Designing a helical minibinder against an HTH arsR-type domain-containing protein

The surface covered by the binder combined a strand, a short helix and neighbouring loops of the target, an HTH arsR-type domain-containing protein. Aromatic and aliphatic side chains formed its middle, with acidic residues and lysines around the edge.

Target sequence: MDYKKISDIFHTLSNVNRLRLLVYISKEDRTMSDLCEYMAISRPAIINHLNVLISENLIEEVLTKSSRMYKQYKITELGERITSDIKMIEKELEKKKEEESNDLFLIVKPALDRDVGKGIARINKLGRSFLKVKIGDEIELKIEGRSIYLPVARAYDTDSDKWIVRIEKKYRDMLGIRCGEKVIVRKRKI

Starting binder sequence: GMRDMDDAFELQQFLRAYRRIRRTILSNTTDDPEERRELIDAYRFAVDVLYRFFMRRIDDPRGKRRARRRYREDMRIYRRLKRRADRRA

Modelled complex:
Amino acid sequence: MDYKKISDIFHTLSNVNRLRLLVYISKEDRTMSDLCEYMAISRPAIINHLNVLISENLIEEVLTKSSRMYKQYKITELGERITSDIKMIEKELEKKKEEESNDLFLIVKPALDRDVGKGIARINKLGRSFLKVKIGDEIELKIEGRSIYLPVARAYDTDSDKWIVRIEKKYRDMLGIRCGEKVIVRKRKI
Amino acid sequence: GMRDMDDAFELQQFLRAYRRIRRTILSNTTDDPEERRELIDAYRFAVDVLYRFFMRRIDDPRGKRRARRRYREDMRIYRRLKRRADRRA
């Protein structure tokens, strides 16, 4: 792997305006007029960014002979491959963002003595409604790559407005978590 | 205004829960009458908790007026939802 060449490409694409230009040109050939209309920056700034993209062989200038010689900017084979990878990365980021939007953060508290052995996680109505789970549905409790799955149960009335989850020591030990620490809670996906 | 990290955490979680519950109710996608009643109750509870949280912590009159306006709007929505749910019972 030529790390220097790849590093130069990533450095070129670390600029938001150059990234926007590359993706816009990848969709179809563009004139300078098209680019000026699309970008919220000056024509000299656009020209400078285009020259950087050309220098890395991500785009190229082409001349059209139809009525007069005028410039268009066209994606190269390398630029097309890189924009395809960028689209795959964007899709993965959107998937992860959707997963994180369903995450509920709860503070771990001990189970009361009467609940020891039941293997349940007690979460209040707001938490259950957020997660879209019914009593008895399994939820995932996760921290630092460790996960456990427990059926959810109704919280005690005194916990109705607290962002906590009550689980017994056995499961706290499995997670490597102490009371007072935060855990990620999700609806179990099957 | 938030004063410390515990208040910021609690407010964030209440806001997230409020927004998600409200979206679910307004999408009208919950078919089970018992589940829908649970959501309506959760919505009312979230509205009340947020209102108390804001009124206890906001010092300026403009902020208090915004909080009261939001509360009145949510209560209008809640009363409509509750009436519709009671008719189905």

The 89-residue binder met this surface with the first two of its three helices. Helix 1 ran across the target's F105, W163, L126 and F130, while helix 2 reached the target's K125, K134 and D161. No experiment stands behind the structures or binding outcomes described here; all are predictions. Each candidate carried one or more substitutions in the binder and was compared with the template, the best design up to that point.

1. The binder was changed by A17V, and predicted binding improved. Alanine at this helix 1 position had touched only the target's W163, whereas valine also reached L126 and F130. Its extra methyl groups probably filled space between these hydrophobic side chains. The binder's Q13 also gained packing against the target's L104, and its R20 no longer lay close to the like charge of the target's K132. This candidate became the template.

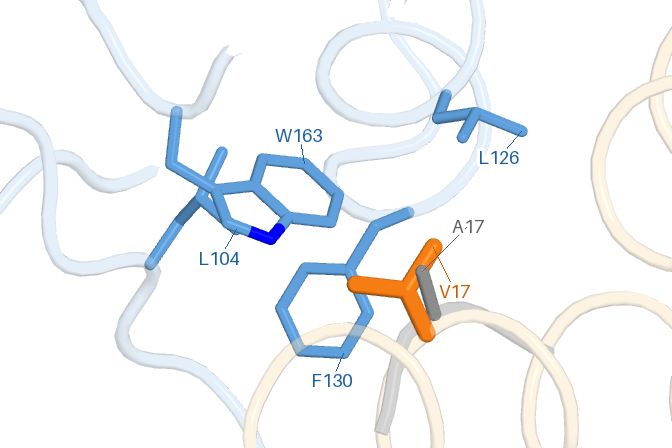
A17V is shown with the target's L104, L126, F130 and W163, with the old side chain in gray, the new one in orange and target residues in blue. Here and below, any dashes link polar atoms that lie close in one sampled model; some don't hold up in repeat predictions, and the text doesn't count them.

2. The prediction for R16I was a large loss of binding. In helix 1, the arginine had hydrogen-bonded to the target's D103 backbone while packing against F130. Isoleucine retained the packing but had no side-chain donor for the hydrogen bond, and the binder's Q13 lost its contact with the target's L104. Those losses may have loosened this template's hold, and the substitution was dropped.

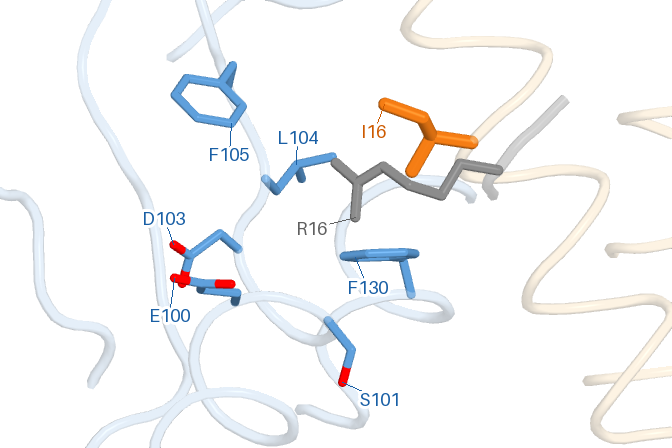
R16I is shown with the target's D103, L104 and F130.

3. Next to the template, the candidate carrying E10R and I21F in helix 1 was predicted to bind about equally well. R10 packed against the target's W163, which glutamate had only grazed, and made a backbone hydrogen bond to it. F21 added the target's F130 to the existing S129 contact. Despite these and new polar contacts nearby, the binder's R16 lost the target's F130 and its V17 lost L126, so gains and losses may have cancelled. The template stayed.

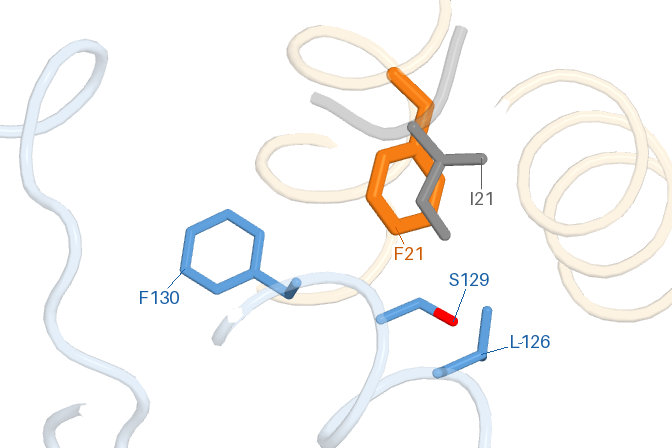
I21F is shown with the target's L126, S129 and F130.

4. The V17F, R20L and F45M candidate was probably a much weaker binder than the template, according to the prediction. It could not be placed reliably on the target, leaving no new contacts to read. Phenylalanine may have been too large for the valine's niche, and leucine could not reproduce R20's hydrogen bond to the target's S101 backbone. F45, in helix 2, had rested on the target's L126 and S160. The effects could not be separated, and all were discarded.

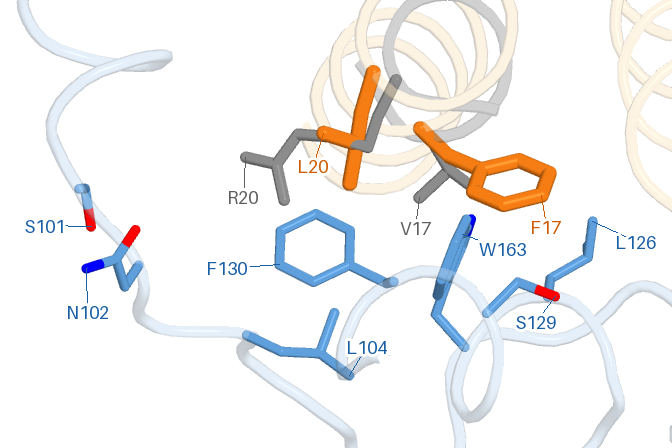
V17F and R20L are shown with the target's S101, L126, F130 and W163.

5. Introducing E10A had no net effect on predicted binding. Alanine made a backbone hydrogen bond to the target's W163, which needs no particular side chain, and the binder's R19 gained a salt bridge to the target's E99. The glutamate had apparently contributed little. The template was retained.

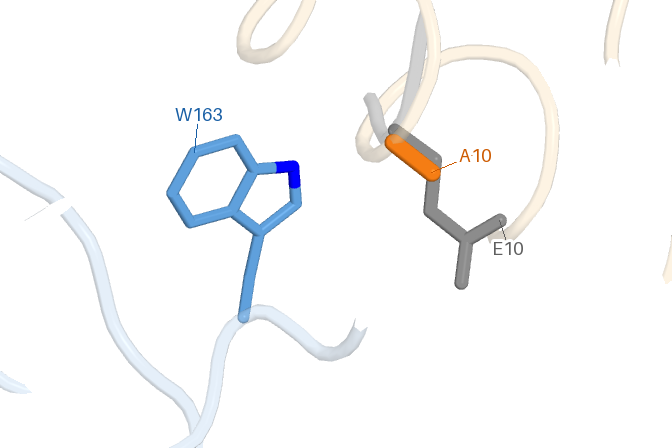
E10A is shown with the target's W163.

6. For F9T, Q13H and F45L together, the computed result was a large loss. Threonine gave up the phenylalanine's packing on the target's F105 and K182. Histidine preserved the hydrogen bond to the target's F105 backbone but lost W163, and leucine held L126 but not S160. The binder's F14 and V17 also came away from the target's L126. New salt bridges from helix 2 to the target's K125 and D161 apparently could not offset the thinner central packing, and the candidate was set aside.

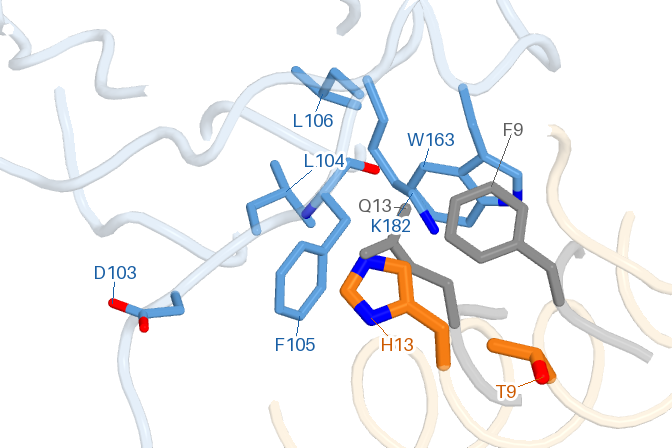
Q13H and F9T are shown with the target's L104, F105, W163 and K182.

7. Compared with the template, the R16M variant was predicted to bind worse. Methionine, like isoleucine, lay against the target's F130 without hydrogen-bonding to the D103 backbone. A flexible hydrophobic chain thus seemed to replace only the arginine's nonpolar stem, leaving the job of its polar tip undone. R16 was kept.

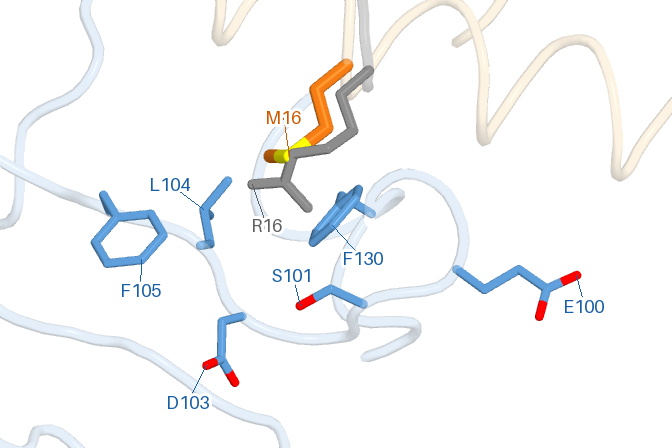
R16M is shown with the target's D103 and F130.

8. The F14G variant was modelled as about as good a binder as the template. This helix 1 phenylalanine had packed against the target's L126 and W163, while glycine made only marginal contact with W163. The binder's Q13 also lost its packing on the target's F105. The contacts did not explain the tolerance, but the ring was apparently dispensable. The template did not change.

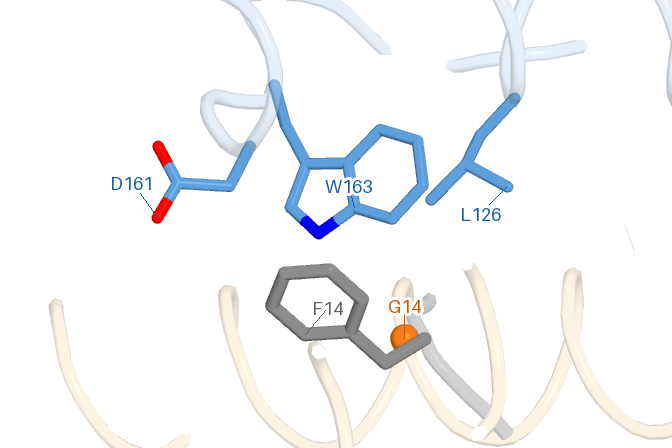
F14G is shown with the target's L126 and W163.

9. The binder received T24D and E35D, and predicted binding was enhanced. In helix 1, threonine had scarcely reached the target's K132, whereas aspartate formed a salt bridge with it. In helix 2, the shorter D35 kept the salt bridge to the target's K134 but lost the glutamate's packing. The new charge pair was the more obvious explanation, although neither substitution was tested alone. Both entered the template.

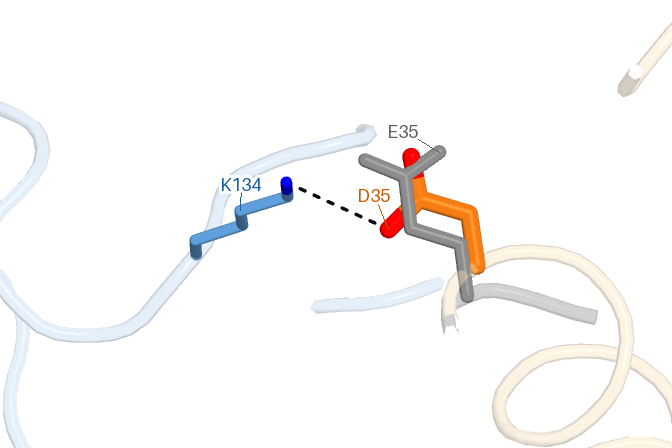
E35D is shown with the target's K134.

10. The combination of F9D, Q13F and R20S brought a large predicted loss. No dependable binding arrangement emerged. Aspartate put a charge where F9 had covered the target's F105, I107, W163 and K182, and phenylalanine removed the polar amide of Q13 beside the target's strand. Serine was probably too short to replace R20's hydrogen bonds to the target's E99–N102 stretch. Any of these could have mattered, and none was carried forward.

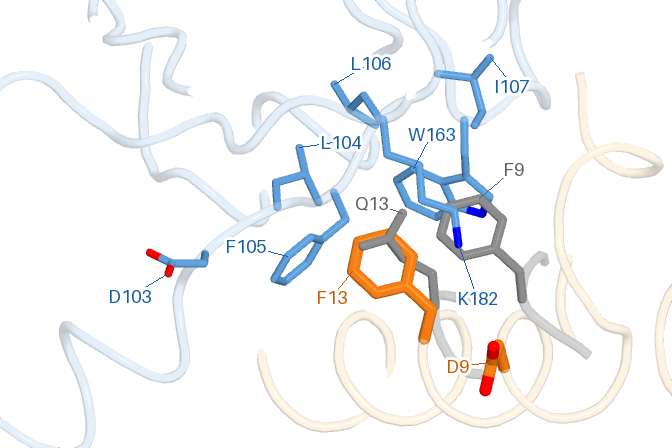
Q13F and F9D are shown with the target's F105, I107, W163 and K182.

11. Against the template, the candidate with F45L, F53K and R88E was predicted to bind better. Leucine again kept the target's L126 and let go of S160. Farther along helix 2, F53 had made no lasting contact, but lysine packed against the target's D161 and hydrogen-bonded to its backbone. The binder's R52 also formed a salt bridge with D161, so basic side chains plausibly suited this acidic loop. Position 88, in helix 3, stayed off the interface. All three substitutions joined the template, their individual contributions unresolved.

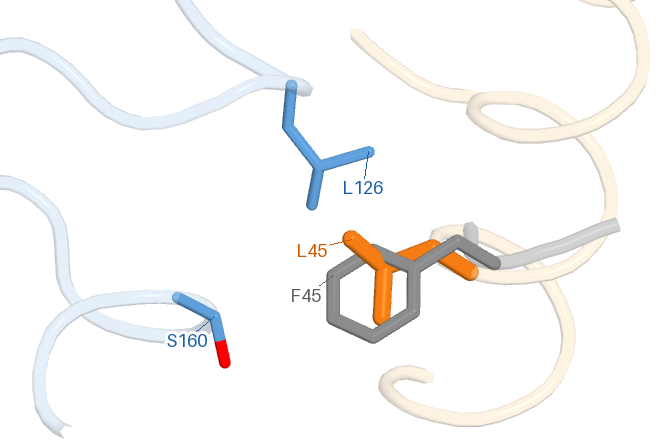
F45L is shown with the target's L126 and S160.

12. The E10S, I21M and A42L candidate was expected to be a much weaker binder than the template. Serine preserved the backbone hydrogen bond to the target's W163, but methionine left S129 and only brushed L126. In helix 2, L42 touched the target's L126 as well as K125. Meanwhile the binder's V17 lost L126, and its V49 and K53 lost their packing on the target's D161. The larger leucine may have displaced its neighbours, though its effect was not isolated. The candidate was dropped.

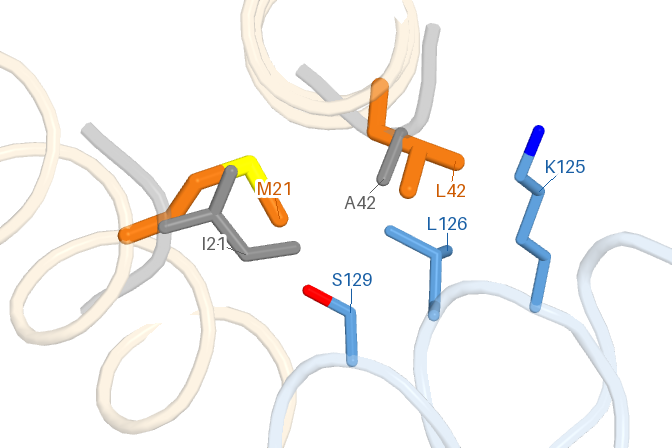
A42L and I21M are shown with the target's K125, L126 and S129.

13. Making E38D and E73R left predicted binding essentially unchanged. Shortening the helix 2 glutamate broke its salt bridge to the target's K125, while position 73 in helix 3 had no stable contact either way. That peripheral salt bridge seemed to be worth little, perhaps because water competes well for exposed charges. The template stood.

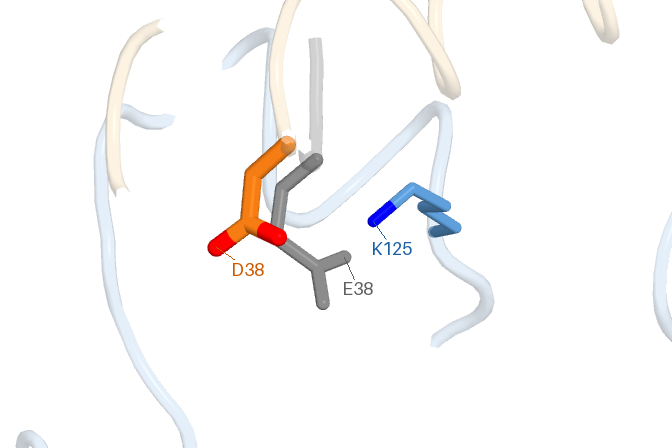
E38D is shown with the target's K125.

14. The prediction for Q12R, R16I and R84E was no appreciable change. Positions 12 and 84 did not engage the target. Isoleucine lost the arginine's hydrogen bonds to the target's S101 and D103 backbones and its packing on F130, touching E98 instead. The binder's R23 gained a salt bridge to the target's E100, while K53 stopped packing on D161. R16I had been very costly alone in an earlier template, so its effect evidently depended on context; the added contacts in this template may have cushioned it. These substitutions were not kept.

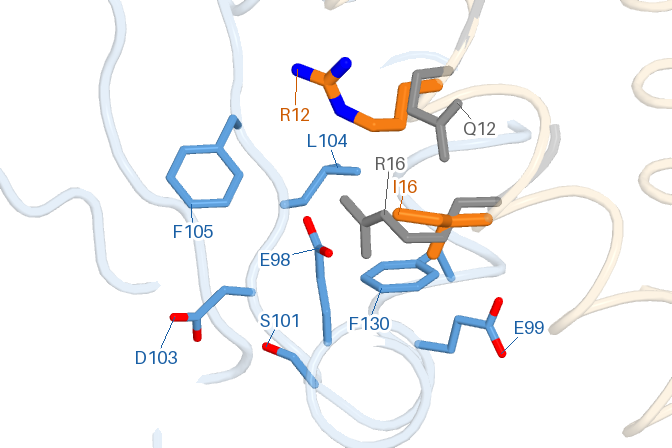
R16I and Q12R are shown with the target's E98, S101, D103 and F130.

15. Relative to the template, the F9A, R16I and F54A candidate was computed to bind about as well. Alanine at position 9 lost the target's F105 and K182, but the binder's M5 now packed against F105, I107 and W163, possibly standing in for the missing ring. I16 made only glancing contacts, position 54 remained clear of the target, and the binder's K53 again lost its packing on the target's D161. The template was unchanged.

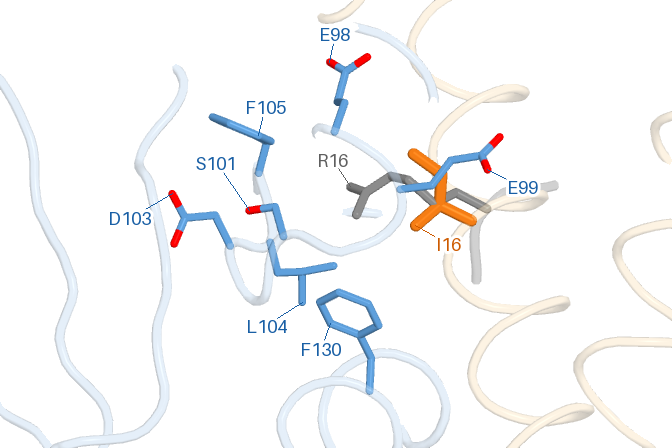
R16I is shown with the target's E98, E99 and F130.

16. The F9M variant was predicted to be roughly the template's equal. Methionine lost the target's F105 and barely reached K182, with no compensating contact elsewhere. The phenylalanine therefore seemed less important than its packing suggested. With no advantage to the substitution, F9 stayed.

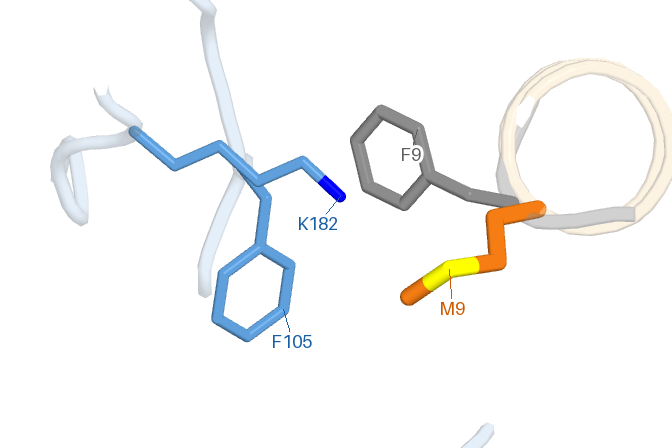
F9M is shown with the target's F105 and K182.

17. The binder was given R16E, and predicted binding was impaired. Glutamate could not donate hydrogen bonds to the target's S101 and D103 backbones, and it hardly touched F130. It also brought negative charge toward an already acidic stretch, which probably added to the cost. New packing between the binder's E10 and the target's W163 did not make up the difference, and arginine was retained.

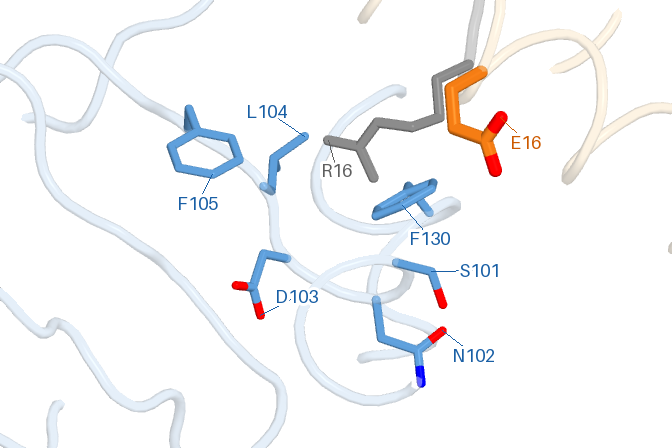
R16E is shown with the target's S101, D103 and F130.

18. For E10D, F14T and R22K, all in helix 1, the prediction was a gain. D10 kept the backbone hydrogen bond to the target's W163, and position 22 remained out of contact. Threonine gave up the phenylalanine's contacts with the target's L126 and D161, but both packed against W163 and hydrogen-bonded to it. The binder's F9, L45 and V49 gained the target's I107, K125 and L126, respectively, while its A42 lost K125. A smaller residue at position 14 may have let the helices settle differently, but size alone had not helped with glycine, and the threonine was not tested separately. All three were adopted.

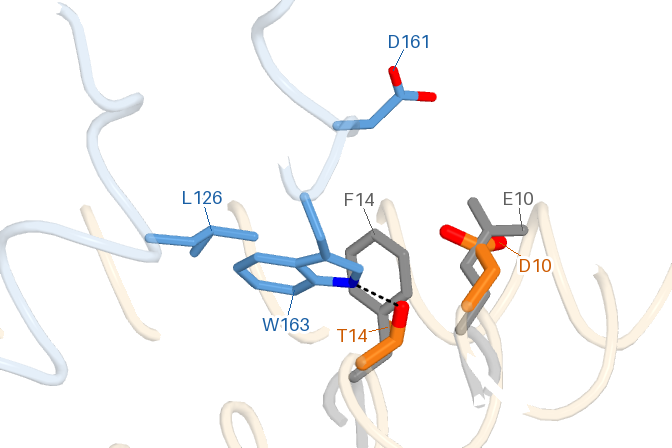
F14T and E10D are shown with the target's L126, D161 and W163.

Candidate 18 was the best design overall, with a confidently modelled interface and far better predicted binding than the start. It carried E10D, F14T, A17V, R22K, T24D, E35D, F45L, F53K and R88E.

Final binder sequence: GMRDMDDAFDLQQTLRVYRRIKRDILSNTTDDPEDRRELIDAYRLAVDVLYRKFMRRIDDPRGKRRARRRYREDMRIYRRLKRRADREA

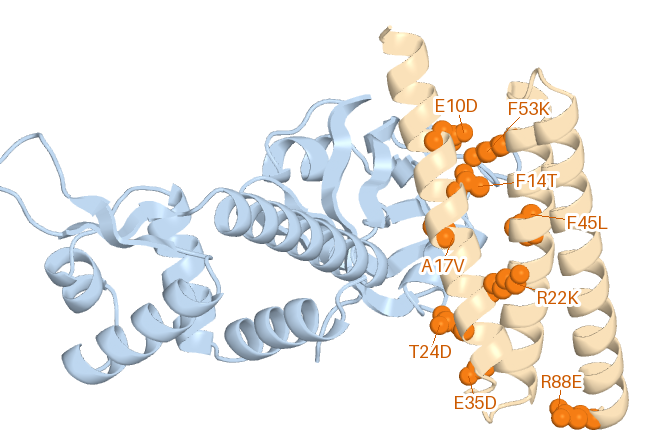
The whole final complex is shown with the target in pale blue, the binder in pale orange and the side chains that differ from the start as orange spheres.

For this target, the predictions favored compact hydrophobic packing surrounded by well-placed polar groups. The clearest case was valine at binder position 17, between the target's L126, F130 and W163. The binder's L45 and V49 also covered the target's L126, and the small, hydrogen-bonding T14 sat well against W163. Binder position 10 needed no particular side chain for its backbone hydrogen bond, and position 9 tolerated the loss of its ring.

Along the target's E99–F105 stretch, the predictions favored long hydrogen-bond donors at binder positions 13, 16 and 20: a glutamine and two arginines. Every lone replacement of R16 weakened predicted binding, although isoleucine was tolerated in later combinations; Q13 and R20 were changed only in combinations that fared badly. At the rim, the favored designs placed acids at binder positions 24 and 35 opposite the target's K132 and K134, and bases at 52 and 53 beside its D161. The changes to avoid were an acid at binder position 16 and, more tentatively, extra bulk at 17 or 42 and the removal of several helix 1 contacts at once.